The target, a SiaC family regulatory phosphoprotein domain-containing protein from Cytophagales: MNSLYIDKETYTPFIHFNTTNNHFQISGESSSEDSNNFYNPVLTWLDNYLANDRRSIKFDIYISYYNTHSSQVVFQILDKMNSHAMKQHVSVDVNWHVGILDVDMKEDGEDFKEDFTALKFNILETQEA

The starting binder, a nanobody: QVQLQESGGGLVQPGGSLRLSCSASGSILYVRSFGWYRQALGKQRELVANIRRSGRIKYIDSVKGRFTISRDNAKNMVYLQMNSLKPEDTAVYFCNANPFGATSGGRREDYWGQGTQVTVSS

The two are predicted to dock like this:
């Protein structure tokens, strides 16, 4: 299956789901008012990938800001990954990268970690970029 | 959006019990936590109890052992069972929901119900 690659834009993040090494990445801000149009192809791609692949996944998430709708999509992505790890008995490592001063994103990551217990979910604090 | 509606308040004698209910509707799947807050006349609104999506619960010290927060996901309800009520528990009680991410307009803001009065009096 071909990798998914989407360049960062002003209101939408960089996305690279690399099927060569199974390293998945989302990076940047997600503030588009048209979040459904941006994310629906991503969710469709992910459903097809998870149906056909059983390899371990490393998922790096560097979201500095997301609006309410984007946060619902991130929840859905993590829920799909959690179900995949549980049902297919594969390792899914999720790295949730937050700036050291970003209390809100750290709390969201902690809540996701508590929700998605089949994931190896790590909250990684980084120096300001 | 999340809409919250409280019920179950009323007048009760000291030592009595009440059960508050909060009906939640809208995008409730994506709420980090639900909570109960209270505001007595002339006081600031204060947390009473909080329940996370994981089921983790937190109470303020003055209600521990007397109050129990619970959640029924099938009915989209959050409850506060209040036992051994005291006059100092008299307040308007508000249901609260805390979402992931920012709200409309790019700022993170909680959702609140309109409140239900609890009065503990002889």
């Amino acid at each position: 299956m071909n990798s998914l690659y989407i360049d960062k834009e002003t209101y939408t993040p960089f996305i690279h789901f690399n099927t060569t090494n199974n390293h998945f990445q989302i990076s940047g801000e997600s503030s588009s008012e048209d979040s459904n149009n941006f994310y629906n192809p991503v969710l469709t791609w992910l459903d097809n990938y998870l149906a056909n692949d059983r390899r371990s996944i490393k998922f790096d998430i560097y979201i500095s800001y997301y609006n309410t709708h984007s946060s619902q999509v991130v929840f859905q992505i993590l829920d799909k990954m959690n179900s995949h790890a549980m049902k297919q008995h594969v390792s899914v490592d999720v790295n949730w990268h937050v700036g050291i001063l970003d209390v809100d994103m750290k709390e969201d990551g902690e809540d996701f970690k508590e929700d998605f217990t089949a994931l190896k979910f790590n909250i990684l604090e980084t120096q300001e970029a | 959006q999340v809409q919250l509606q409280e019920s179950g308040g009323g007048l009760v004698q000291p030592g009595g019990s009440l059960r508050l209910s909060c009906s939640a509707s809208g995008s409730i799947l994506y709420v980090r936590s639900f909570g109960w807050y209270r505001q007595a006349l002339g006081k600031q609104r204060e947390l009473v109890a909080n329940i996370r999506r994981s089921g983790r619960i937190k109470y303020i010290d003055s209600v521990k052992g007397r109050f129990t927060i619970s959640r029924d996901n099938a009915k989209n309800m959050v409850y506060l069972q209040m036992n051994s009520l005291k006059p100092e528990d008299t307040a308007v009680y508000f249901c609260n929901a805390n979402p992931f991410g920012a709200t409309s307009g790019g700022r993170r803001e909680d959702y609140w119900g309109q409140g239900t009065q609890v009065t503990v009096s002889s």

The site on the target comprised a loop (Tyr65 to Asn67), a helical stretch bearing Gln72 and Phe75, and an acidic helical stretch from Asp104 to Asp115. Numbering is sequential along each chain and follows no antibody scheme. All structures and binding changes came from a computational model, and none was measured.

## Design 1

The binder swaps were p.Tyr30Ala, p.Ser54Asn and p.Gly101Ser, one per CDR. Tyr30 had rested against target Gln72 and Phe75, while Ser54 and the Gly101 backbone had hydrogen-bonded to target Glu114 and Asp108, respectively. The variant was predicted to bind far worse. It could not be placed reliably, leaving the cause open, and the starting design stood.

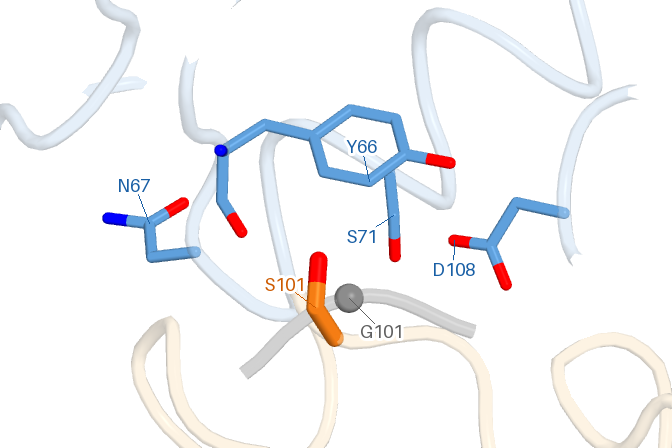
Binder p.Gly101Ser (old residue gray, new orange), overlaid on the earlier pose, with target Ser71 and Asp108 (blue). Dashes in these pictures mark polar contacts in a single prediction; only those that persist from model to model count as bonds in the text.

## Design 2

This design combined p.Leu29Lys, p.Arg52Tyr, p.Ala102Leu and p.Thr103Asp. Leu29 had touched target Phe75, and Arg52 had salt-bridged target Asp111 and Glu114. In CDR3, Ala102 had contacted target Tyr65, Tyr66 and Thr68, the last also grazed by Thr103.

With these swaps introduced, predicted binding improved, making this the best design so far. Leu102 lay against target Tyr65 and Asp104, and the Asp103 backbone bonded to target Tyr65. Lys29 still touched target Phe75, while Tyr52 lost both salt bridges. Better coverage of the target loop may have outweighed that loss.

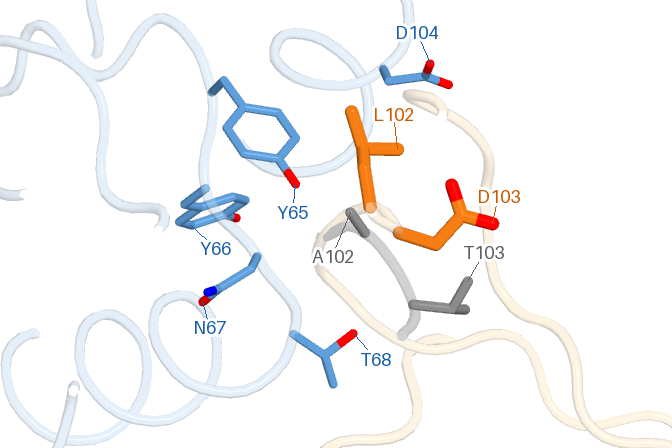
Binder p.Ala102Leu and p.Thr103Asp with target Tyr65, Tyr66 and Asp104.

## Design 3

Next came p.Tyr30Phe, p.Arg56Lys and p.Leu102Ser. Tyr30 had hydrogen-bonded to target Gln76, Arg56 had paired with target Glu114, and Leu102 had covered target Tyr65. The model suggested less avid binding. Lys56 kept the salt bridge, but Phe30 lacked the bonding hydroxyl and Ser102 lost leucine's packing, either of which could explain the decline.

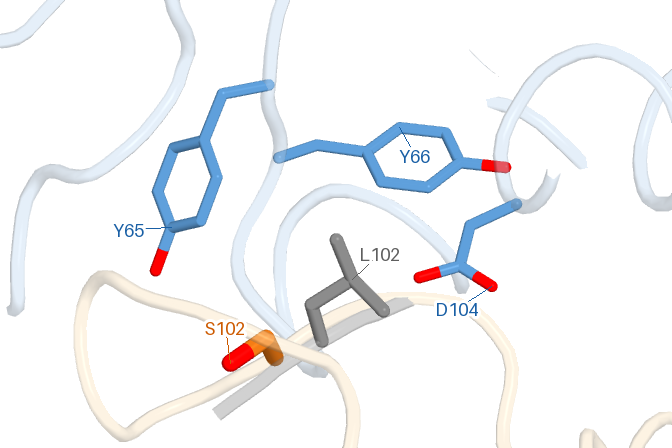
Binder p.Leu102Ser with target Tyr65, Tyr66 and Asp104.

## Design 4

The swaps were p.Tyr30His, p.Gly101Val and p.Arg108Ser. Tyr30 had leaned on the target's Phe75 helix, Gly101 had bonded to target Asp108, and binder Arg108 had salt-bridged target Asp104, Glu107 and Asp108. The change hurt predicted binding badly, and no dependable pose emerged. Removing a positive charge beside three acids, or crowding the glycine position, were plausible causes.

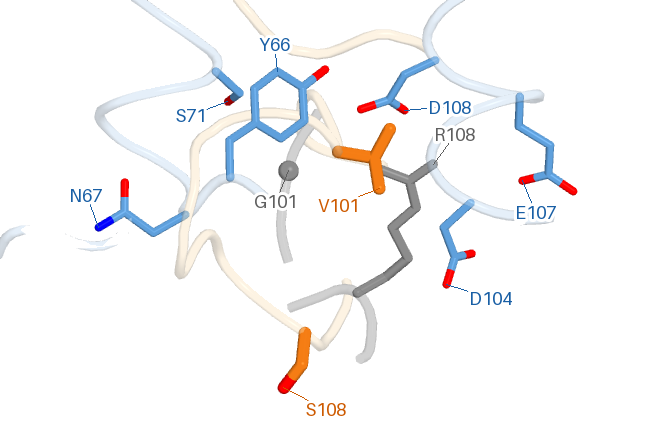
Binder p.Gly101Val and p.Arg108Ser, overlaid on the earlier pose, with target Asp104, Glu107 and Asp108.

## Design 5

Here p.Arg32Tyr and p.Ser54Lys joined two reversions, p.Tyr52Arg and p.Asp103Thr. Arg32 in CDR1 had paired with target Glu107, Asp108 and Asp111. Ser54, Tyr52 and Asp103 had met target Glu114, Asp111 and Tyr65, respectively. Computed binding was much weaker, with the binder's placement uncertain. Neutral tyrosine probably could not replace arginine among those acids.

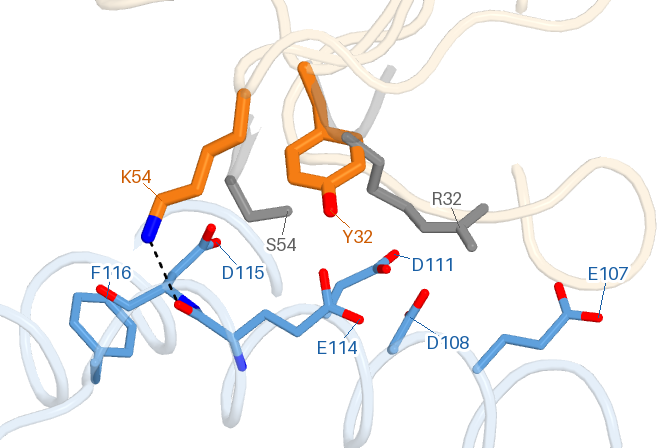
Binder p.Arg32Tyr and p.Ser54Lys with target Glu107, Asp108, Asp111 and Glu114.

## Design 6

This design carried p.Arg53Ser, p.Ser54Arg and p.Phe100Tyr. Arg53 had salt-bridged target Asp115, Ser54 had bonded to target Glu114, and Phe100 had nestled among target Phe75, Asp108, Asp111 and Phe112. The variant was expected to bind far worse. Arg54 reached target Asp79, but Tyr100 lost contact with target Ser71 and Asp111, and Arg32 lost its bridge to target Asp108. The added hydroxyl or the bulky arginine may have shifted the interface.

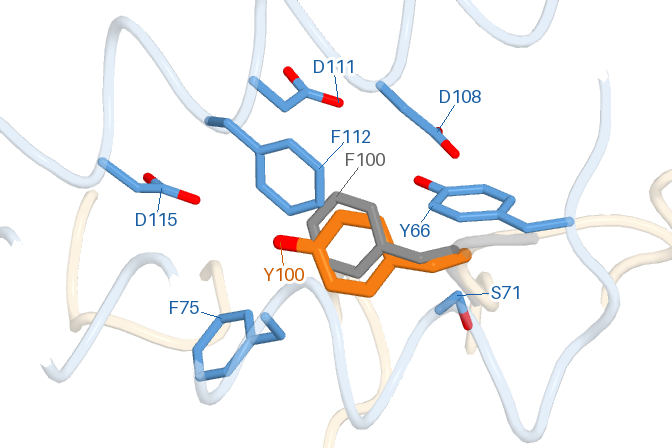
Binder p.Phe100Tyr with target Phe75, Asp108 and Phe112.

## Design 7

The swaps were p.Ser54Ala and p.Glu109Val. Ser54 had bonded to target Glu114, while Glu109 in CDR3 had no lasting contact. When they entered the best design so far, modelled binding improved, and both were kept. Ala54 rested on target Glu114 and Val109 on target Thr68. The new packing may have helped, as may shedding a negative charge near an acidic surface.

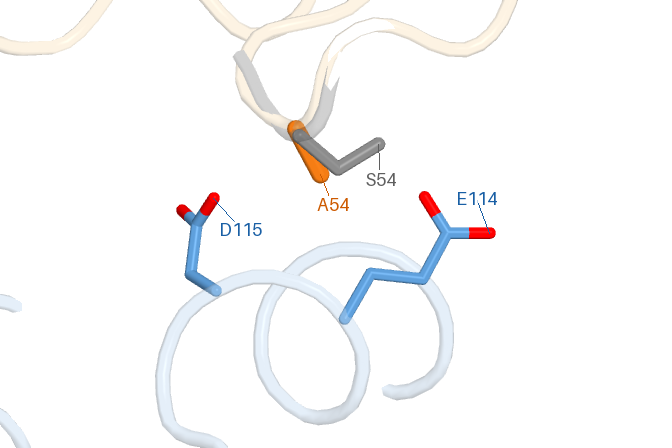
Binder p.Ser54Ala with target Glu114 and Asp115.

## Design 8

Next were p.Ser27Asp, p.Tyr52Met, p.Leu102Gln and p.Ser104Asp. Leu102 had pressed against target Tyr65 and Asp104, while the other three only brushed the target. Binding was predicted to be less avid. Gln102 no longer packed against target Asp104, and the acidic target may have repelled the two added aspartates.

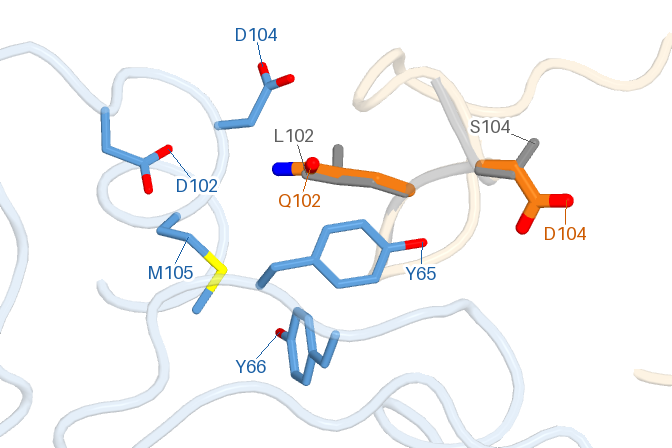
Binder p.Leu102Gln and p.Ser104Asp with target Tyr65 and Asp104.

## Design 9

This design combined p.Arg53Glu, p.Arg56Leu and p.Leu102Pro. Between them, the CDR2 arginines had paired with target Asp111, Glu114 and Asp115, and Leu102 had bonded backbone to backbone with target Tyr66. The change severely hurt modelled binding and gave no trustworthy pose. Charge matching likely suffered, and proline, which lacks a backbone NH, may have disrupted pairing with the target loop.

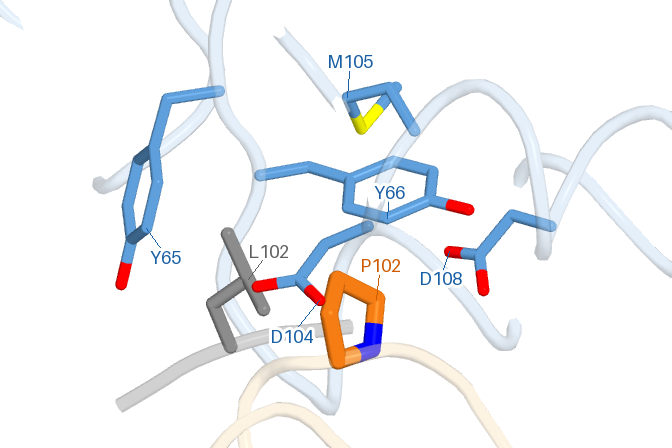
Binder p.Leu102Pro with target Tyr65, Tyr66 and Asp104.

## Design 10

Both p.Gly101Leu and p.Ser104His lay in CDR3. Gly101 had bonded to target Asp108, and Ser104 had grazed target Tyr65. The calculation gave much weaker binding and no reliable placement. Glycine lets a backbone approach closely, so leucine probably did not fit.

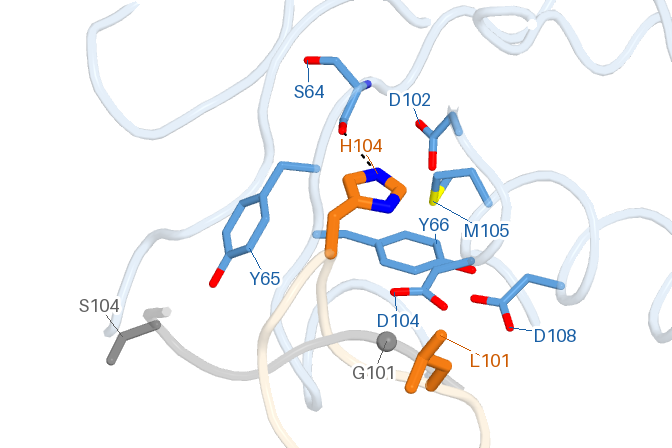
Binder p.Gly101Leu and p.Ser104His with target Tyr65, Tyr66 and Asp108.

## Design 11

The swaps were p.Ser33Ile, p.Arg53Ser and p.Asn98Gln. Only Arg53 had made steady contacts, with target Phe75 and Asp115. The variant was predicted to bind better and became the best design so far.

Ser53 and the Ala54 backbone hydrogen-bonded to target Asp115, and Lys29 gained a salt bridge to target Asp79, although Tyr30 lost its bond to target Gln76. Ile33 and Gln98 made no steady contacts but might have adjusted the binder's loops. Ser53 had also appeared in Design 6, so any benefit from it probably depended on its neighbours.

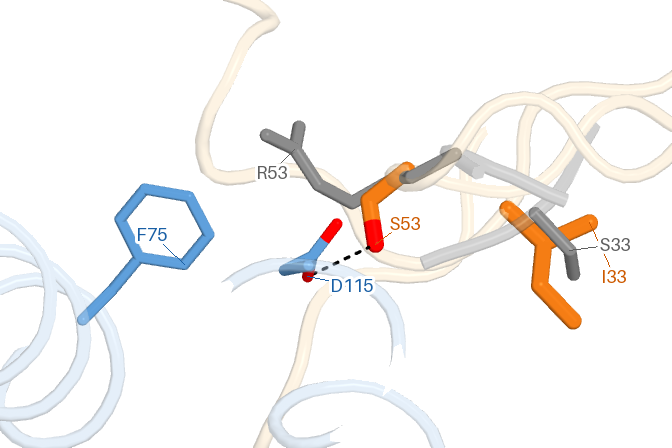
Binder p.Arg53Ser and p.Ser33Ile with target Phe75 and Asp115.

## Design 12

Next came p.Tyr30Trp, p.Ser53Asn, p.Leu102Gly and p.Asp103Asn. Tyr30 had lain on the target's Phe75 helix, Ser53 had bonded to target Asp115, and Leu102 and Asp103 had held the target loop. The model pointed to far less avid binding. Most contacts survived, but Gly102 lost leucine's packing and Val109 left target Thr68, suggesting a looser CDR3.

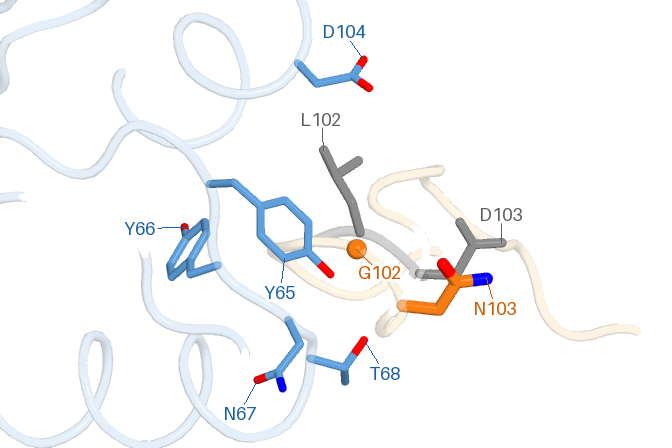
Binder p.Leu102Gly and p.Asp103Asn with target Tyr65, Thr68 and Asp104.

## Design 13

This design paired p.Phe100Leu with p.Leu102Phe. Phe100 had sat against target Phe75 and Phe112, and Leu102 against target Tyr65 and Asp104. The exchange greatly hurt predicted binding. Phe102 touched more of the target, including Met105, but Leu100 lost target Phe75 and Asp111, and Lys29 lost both its contacts. Extra packing at binder position 102 apparently could not make up for the missing ring at 100.

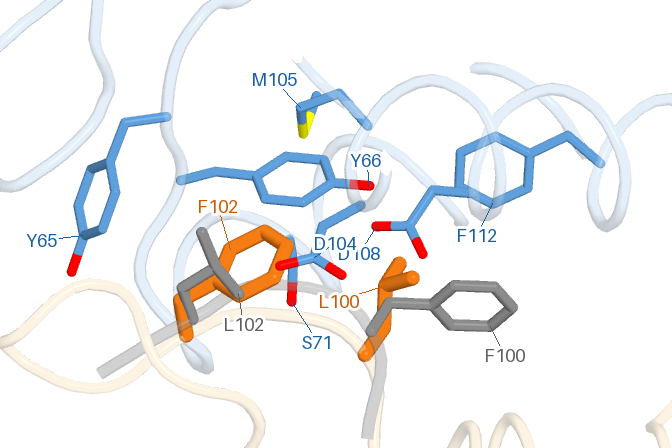
Binder p.Phe100Leu and p.Leu102Phe with target Tyr65, Met105 and Phe112.

## Design 14

The swaps were p.Arg32His, p.Arg56Leu and p.Phe100Gln. Both arginines had salt-bridged the target's acidic helix, and Phe100 had touched target Phe75 and Phe112. Computed binding was far weaker, without a credible pose. Losing two positive charges and a hydrophobic ring was the likely cause, though their shares could not be separated.

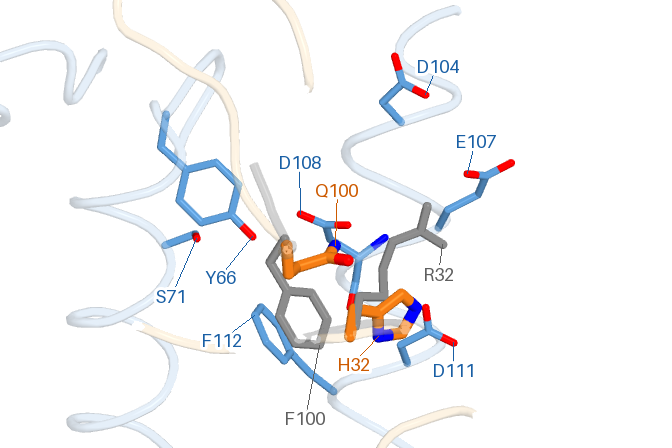
Binder p.Phe100Gln and p.Arg32His, overlaid on the earlier pose, with target Asp108, Asp111 and Phe112.

## Design 15

Here p.Tyr30Asp accompanied p.Gly101Asn. Tyr30 had covered target Gln72, Phe75 and Gln76, and Gly101 had bonded to target Asp108. The variant was predicted to bind far worse, and its position was unresolved. Aspartate was probably a poor partner for target Phe75, and asparagine may have been too large for glycine's place.

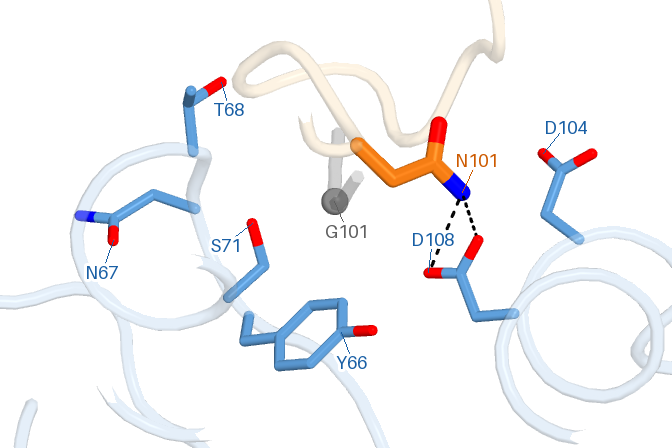
Binder p.Gly101Asn with target Tyr66, Ser71 and Asp108.

## Design 16

The swaps p.Gly101Gln and p.Gly106Thr replaced two CDR3 glycines. The first had bonded to target Asp108, and the second had skimmed target Tyr65 and Asp104. Introduced into the best design so far, they sharply weakened predicted binding. No reliable structure showed why, but crowding at binder position 101 again fitted the result.

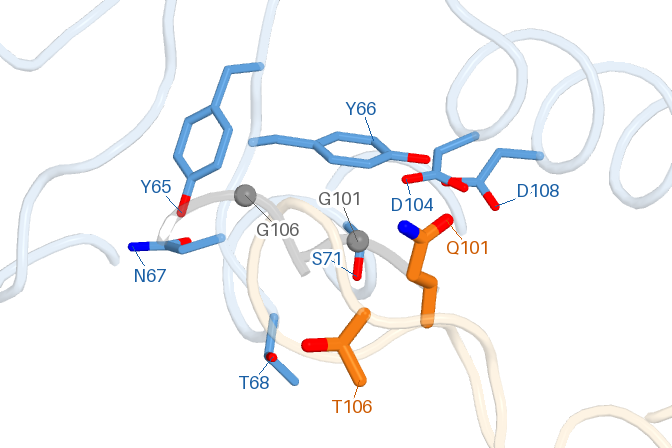
Binder p.Gly101Gln and p.Gly106Thr with target Tyr65, Asp104 and Asp108.

## Design 17

This design carried p.Lys29Ser, p.Arg56Tyr, p.Ser104Gly and p.Gly106Asp. Lys29 had paired with target Asp79, and Arg56 with target Asp111 and Glu114, while the other two lightly touched target Tyr65. Much less avid binding was predicted, with no settled pose. Removing two positive charges and adding a negative one probably reduced attraction to the acidic site.

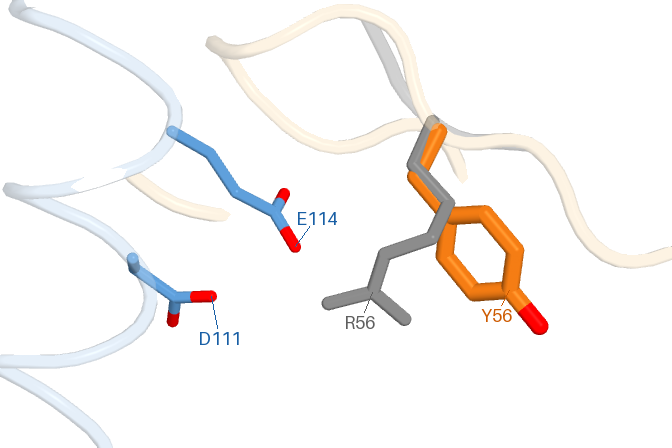
Binder p.Arg56Tyr, overlaid on the earlier pose, with target Asp111 and Glu114.

## What the predictions favored

Design 11 was the best overall, with a confidently modelled interface and far better predicted binding than the start. It carried the swaps from Designs 2, 7 and 11: QVQLQESGGGLVQPGGSLRLSCSASGSIKYVRIFGWYRQALGKQRELVANIYSAGRIKYIDSVKGRFTISRDNAKNMVYLQMNSLKPEDTAVYFCNAQPFGLDSGGRRVDYWGQGTQVTVSS

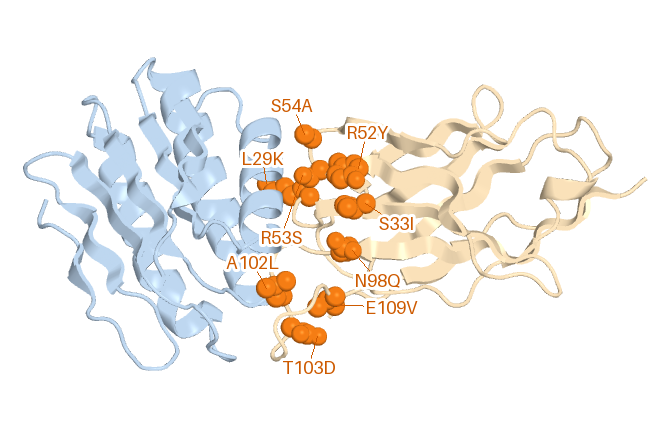
The final complex, with the target pale blue, the binder pale orange and side chains differing from the start as orange spheres.

Because swaps always came in groups, preferences at single positions remained inferences. In the binder's CDR3, the predictions favored phenylalanine at 100 against target Phe75 and Phe112, glycine at 101 for a close backbone approach, and a medium-sized hydrophobic leucine at 102 against target Tyr65.

Around that core, they favored positive binder side chains at 29, 32, 56 and 108 facing the target's acids, tyrosine at 30 on the target's Phe75 helix, small residues together at 53 and 54, and valine at 109 beside target Thr68. They disfavored designs that gave binder position 101 a side chain, replaced Tyr30, Phe100 or Leu102, or removed the positive charge at 32, 56 or 108.